Designing a minibinder against a helix of isocitrate lyase

A glutamate stands out at this site on isocitrate lyase, a negative charge at the end of a helix among largely hydrophobic neighbours. A 90-residue minibinder is varied against this surface, with each round of swaps made on the running best and compared with it. All structures and outcomes are computational predictions, and none has been tested at the bench.

Target sequence: MMAPPAGTRIWIAAGVTDMRRGFDGLAALVQTQLEADPFSGQIFAFRGRRGDRIKLLWWDGDGLCLFCKRLEQGRFVWPQATSGSVSLTTAQLSMLLEGIDWRRPIRTAPIHAI

Starting binder: SLRGKDVLTDEEFDEKEQAFKDVLPGDEFEQLQTLLALERERIRAVRRGDRAGAEAAREAIRRAVENNPELWKILERGYERTLDKAVAAQ

Structure prediction before any mutation:
């Protein structure tokens, strides 16, 4: 499995995204909310309300691809800033996609769960 | 591919360690060093196909966090600040 190239650009959508959206729903969000082109080849990253789900959407030249991950425990750490395109190194991309579910979660679910 | 948790090279892991060092106070980074060493060993074991070694390192990481829950908070801050810094630099 190929790792993405160093400096892979990712458009990170701040805030909560409805994780029921699929290919077309997320592509529409890219166009209408991010005002960007879902067929550009950039990766668009979305996090769900509970913080335990991430979706990545991108055009690979042949099709629209969707990667979905749900953590069994813990949450993805997400930038607090506004939405934006960012070049992430392989190490930084690893941080984005790992989330914080390594071991025992420190967070209590009732306080931080939505 | 976007597996995300695939095996980092030693050089990519060095970048990860440096990113934490850049955004965390020295005392917090010092607290993470044992956890980072265990994670480096886990990744090296995975890279060489050593399942027993990788599982042992994973268990040692789990135990370290159970014994010091503050490590989770420090790790979360490290991730958050690293990603915030990357976004801000754009």
């Amino acid at each position: 499995m190929m790792a993405p190239p160093a400096g892979t650009r990712i458009w990170i959508a701040a805030g909560v995204t409805d994780m029921r959206r699929g290919f077309d729903g997320l592509a529409a969000l890219v166009q209408t909310q991010l005002e960007a082109d879902p067929f550009s080849g950039q990766i668009f990253a979305f996090r769900g309300r509970r913080g335990d789900r991430i979706k990545l959407l991108w055009w690979d030249g042949d099709g629209l691809c969707l990667f979905c991950k749900r953590l069994e425990q813990g949450r993805f750490v997400w930038p607090q800033a506004t939405s934006g395109s960012v070049s992430l190194t392989t190490a930084q991309l690893s941080m984005l996609l790992e989330g914080i579910d390594w071991r025992r979660p420190i967070r209590t679910a009732p306080i931080h769960a939505i | 591919s976007l597996r995300g948790k695939d095996v980092l090279t030693d050089e990519e892991f060095d970048e990860k360690e440096q990113a934490f060092k850049d955004v965390l106070p020295g005392d917090e980074f010092e607290q993470l060093q044992t956890l980072l060493a265990l994670e480096r060993e886990r990744i090296r074991a995975v890279r060489r196909g050593d399942r027993a070694g990788a599982e042992a390192a994973r268990e040692a990481i789990r135990r370290a966090v159970e014994n010091n829950p503050e490590l989770w908070k420090i790790l979360e801050r490290g991730y958050e600040r690293t990603l915030d810094k990357a976004v801000a630099a754009q």

The glutamate is target E98, which forms a salt bridge with binder K16 and a hydrogen bond with binder Y79. Beside it, target M95 lies among binder K16 and F20, from helix 1, and Y79 and T82, from helix 4.

Round 1, P69I+E76M, scores below the start. In binder helix 4, P69 has no stable target contact, while E76 rests against target I100. The variant cannot be placed reliably, so its contacts offer no explanation.

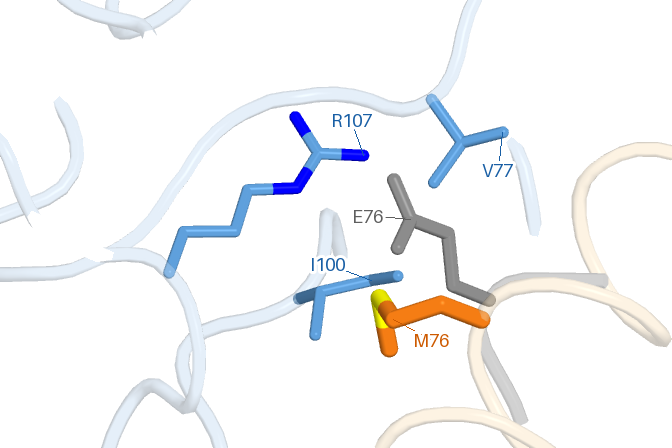
Swap E76M overlaid on the earlier pose near target V77 and I100, with the old side chain gray, the new one orange and target residues blue. Throughout, dashed lines are the polar contacts of just the one model drawn; the discussion ignores those that don't recur across predictions.

Round 2, K5P+E76H, is predicted to bind more tightly and becomes the running best. In the binder's opening loop, K5 touches target E98, whereas P5 meets target S94. H76 keeps the contact with target I100, and binder R3 gains a backbone hydrogen bond with target M2. Proline may stiffen the loop in a useful shape, though neither swap is tested alone.

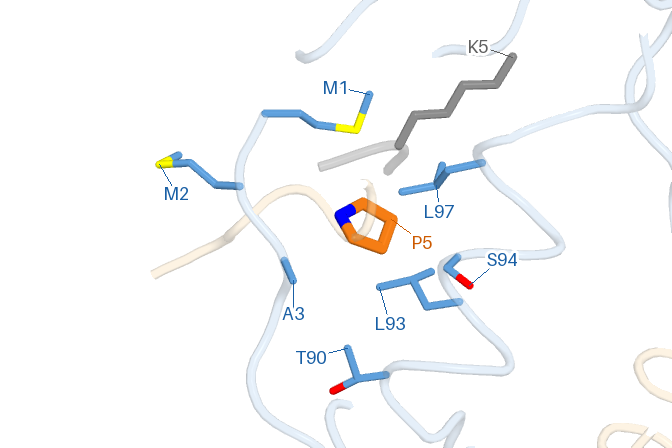
Swap K5P near target M2, S94 and L97, with the old binder overlaid on the new pose.

In round 3, R58M+Y79W gives a far poorer predicted binder. R58, in helix 3, makes no lasting contact, but Y79 nestles against target V77, M95 and I100 while hydrogen bonding to E98. No dependable pose emerges; tryptophan, larger and lacking the hydroxyl, plausibly fits this mixed surface badly.

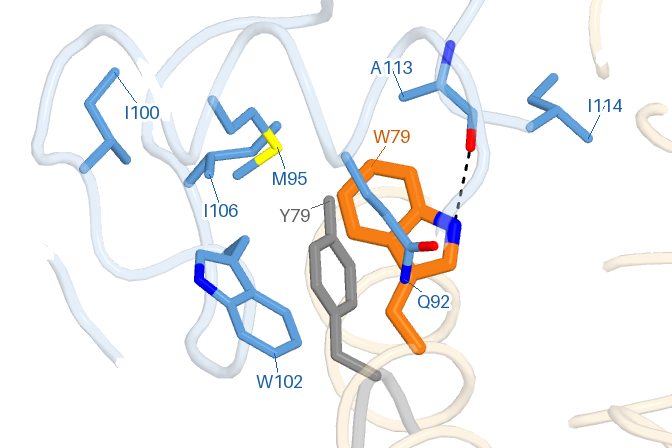
Swap Y79W with target M95, I100 and W102.

Round 4, E12F+K16Q, scores far below the running best. These helix 1 swaps replace E12, which leans on target T90, and K16, which lies along target M95 and pairs with E98. The variant's placement is uncertain, and the loss cannot be assigned to either swap.

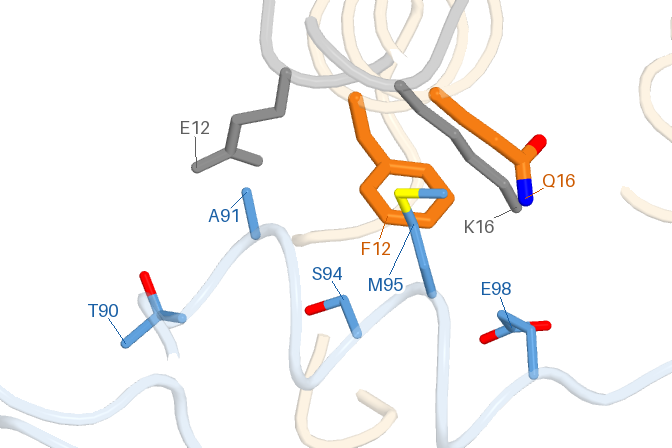
Swaps E12F+K16Q with target T90, M95 and E98.

Round 5, W72L+L83M, underperforms heavily in silico. In helix 4, W72 spans target I100 and W102, while L72 reaches only W102. M83 keeps leucine's contacts with target P79, M95 and L96 but trades V77 for Q92, and binder Q90 loses a hydrogen bond to the backbone of target S87. Looser hydrophobic packing at either swapped position could be responsible.

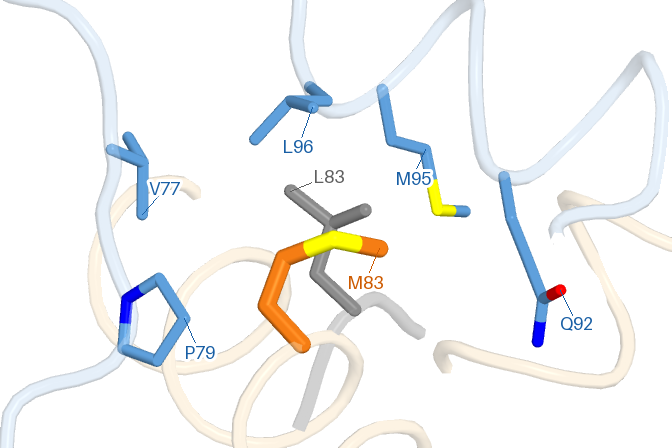
Swap L83M among target V77, P79, Q92, M95 and L96.

The round 6 pair, H76I+Y79M, is predicted to be very harmful. Both original residues touch target I100, and the variant has no trustworthy pose. Methionine is hydrophobic but offers neither a flat ring nor a hydroxyl for target E98, which may contribute.

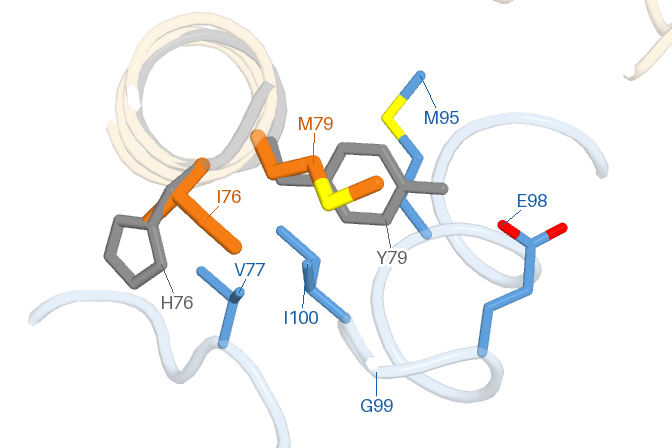
Swaps H76I+Y79M overlaid on the earlier pose beside target V77, M95, E98 and I100.

Round 7, K16W+E80W, is predicted to bind much more weakly. It removes the charge that K16 presents to target E98 and enlarges the helix 4 residue lying against target V77. The bulky rings may crowd the interface, but the modelled complex is too uncertain to show this.

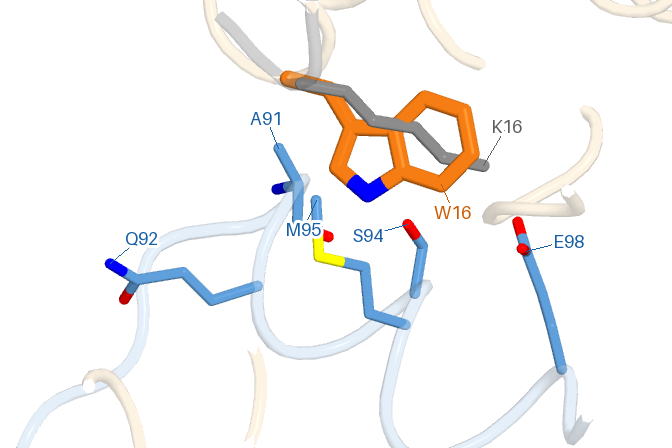
Swap K16W overlaid on the earlier pose near target A91, M95 and E98.

In round 8, P5I+E66I+D84Y scores far below the running best. Beforehand, P5 meets target S94, E66 in helix 3 grazes target R104, and D84 in helix 4 hydrogen bonds to the backbone of target Q80. With no reliable new pose, losing proline's rigidity or aspartate's short polar link remains only a possible cause.

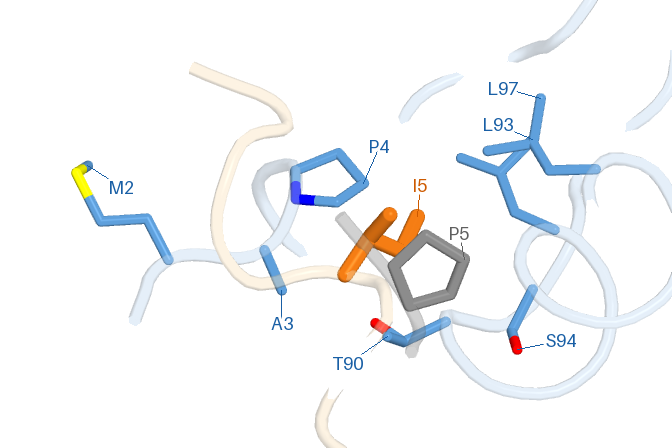
Swap P5I with target L93, S94 and L97.

Round 9, L2I+R3K, yields a poorer predicted binder. In the opening loop, L2 fits against target M2, P4, I43 and W58, and R3 makes its backbone hydrogen bond with M2. Their replacements merely brush the target's first few residues, suggesting that even chemically similar side chains can unseat this loop.

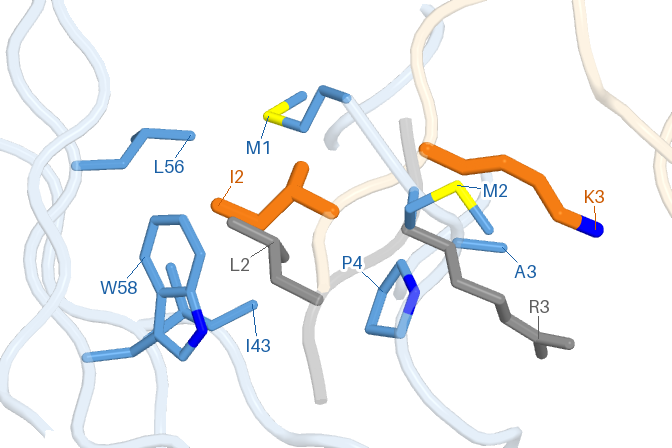
Swaps L2I+R3K with target M2, P4, I43 and W58.

Round 10, L2T+K16L+E66M, underperforms by a wide margin in silico. Threonine offers less hydrophobic surface to the target patch around I43 and W58, and leucine cannot pair with target E98; binder E66 has little contact to lose. These are chemical inferences, since the variant's position is unresolved.

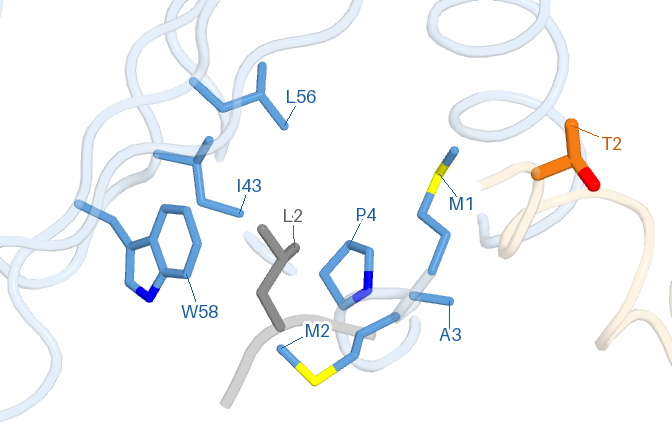
Swap L2T overlaid on the earlier pose near target M2, P4, I43 and W58.

With E15H+T82Y, round 11 is predicted to bind far more weakly. E15 in helix 1 hydrogen bonds to target T89, and T82 sits against target M95. No convincing pose is found, but tyrosine may be too large for the closely surrounded methionine.

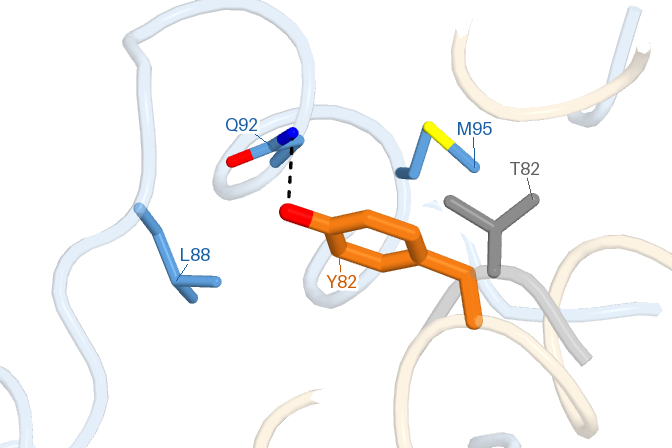
Swap T82Y with target L88, Q92 and M95.

Round 12, P5E+K16L+G78A, is predicted to be strongly harmful. It replaces the proline beside target S94 and the lysine paired with target E98, while G78 in helix 4 has no consistent partner. The new arrangement is uncertain, and the effects cannot be separated.

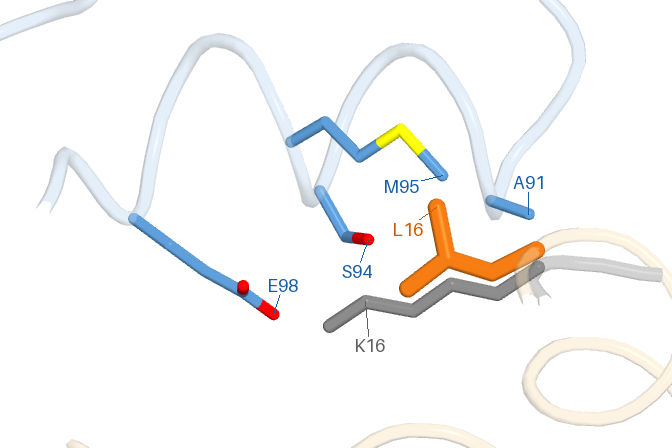
Swap K16L overlaid on the earlier pose beside target M95 and E98.

Round 13, D6F+F20L+H76E, outperforms the running best in silico and takes its place. Where D6 has no regular contact, F6 brings the opening loop against target M1, A3 and P4. L20 still meets target M95, and the restored E76 still meets I100. Binder E80 gains a hydrogen bond to target Q80, while binder R3 and E15 lose theirs to target M2 and T89. Covering nonpolar surface with the new ring is a plausible benefit, although that swap is not isolated.

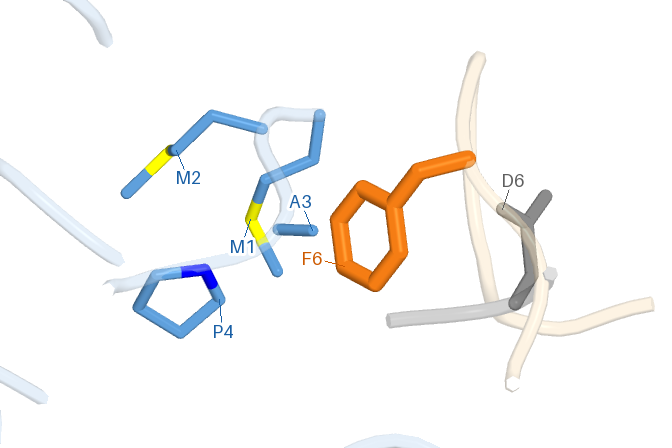
Swap D6F near target M1, A3 and P4, with the old binder overlaid on the new pose.

In round 14, F6W+E80W+V87L scores below the running best. W6 loses phenylalanine's contacts, and W80 keeps target V77 but gives up the hydrogen bond to Q80. Near the end of helix 4, L87 retains target P79 and V86 and exchanges A81 for G84. Binder D84 also loses its bond to target Q80, so the extra bulk seems to cost both packing and polar links.

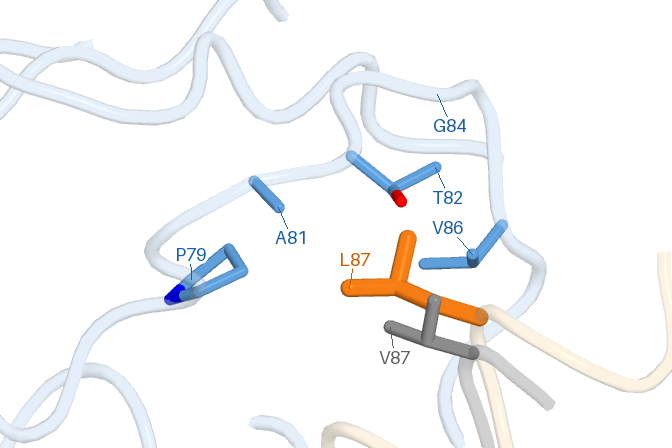
Swap V87L with target P79, A81, G84 and V86.

Round 15, W72I+L75K, is predicted to be helpful, and both swaps are carried forward. By now W72 touches only target W102, a contact isoleucine preserves. K75, also in helix 4, keeps leucine's contact with target I100 and adds a salt bridge to E98. Lysine probably suits this boundary because its hydrocarbon stem can cover I100 while its charged tip reaches the glutamate.

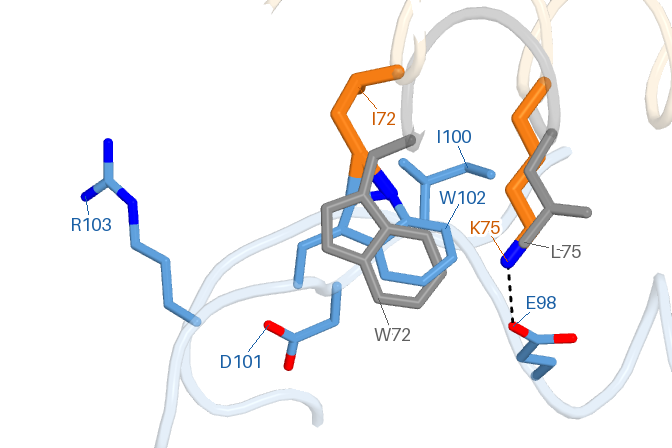
Swaps W72I+L75K with target E98, I100 and W102.

Round 16, L20S+Q90T, is predicted to bind more weakly. Serine scarcely reaches target M95, which leucine covers. At the binder's C terminus, threonine retains target V86 but loses glutamine's hydrogen bond to target R9. Both replacements appear too short for their partners.

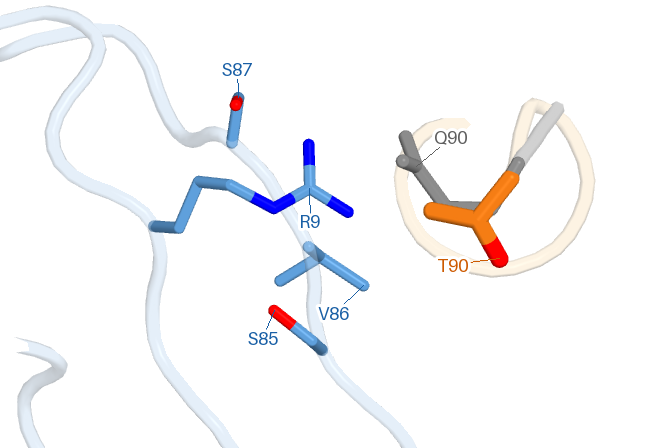
Swap Q90T with target R9 and V86.

Round 17, K16Q+L20M, is predicted to be harmless, scoring about level with the running best, which stays unchanged. Both new residues touch target M95. Q16 gives up the salt bridge but hydrogen bonds to the backbone of target A91, and binder E15 regains its bond to target T89. These gains, perhaps with K75 available to target E98, may compensate.

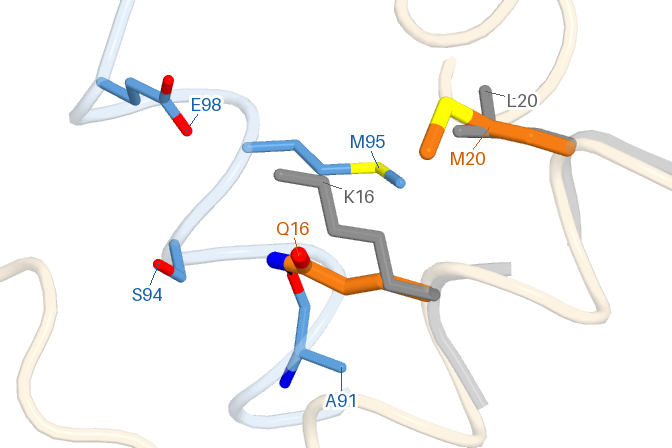
Swaps K16Q+L20M with target A91, M95 and E98.

The overall best is the round 15 design, which differs from the start by K5P+D6F+F20L+W72I+L75K. It scores far above the start, and its interface is predicted with confidence.

Final binder: SLRGPFVLTDEEFDEKEQALKDVLPGDEFEQLQTLLALERERIRAVRRGDRAGAEAAREAIRRAVENNPELIKIKERGYERTLDKAVAAQ

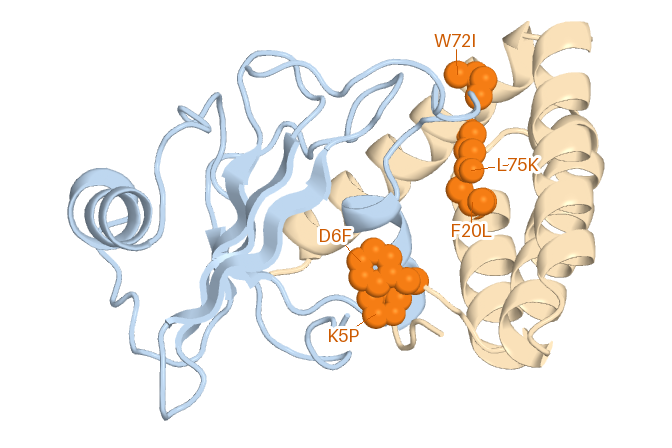
The whole final complex, with the target pale blue, the binder pale orange and side chains that differ from the start as orange spheres.

The predictions favor hydrophobic cover over target V77, M95, L96 and I100, combined with polar partners for E98. Binder Y79 supplies both, supported by a compact T82, by L83 and by a hydrophobic residue at position 20. Lysines at binder positions 16 and 75 pair with the glutamate, although glutamine at 16 is tolerated alongside M20 and K75. Isoleucine at 72 suffices against target W102 when K75 is present, and position 76 accepts glutamate or histidine.

At the edges, the predictions favor a binder loop carrying L2, P5 and F6, which in the final model together cover target M1, F67, L93, S94 and L97. They also favor hydrogen bonds from binder E80 and D84 to target Q80, and from binder Q90 to target R9. Because the swaps come in groups, the cautions are provisional: avoid replacing binder Y79, placing large aromatics at positions 16, 80, 82 or 84, enlarging F6, or putting short polar side chains at 20 and 90.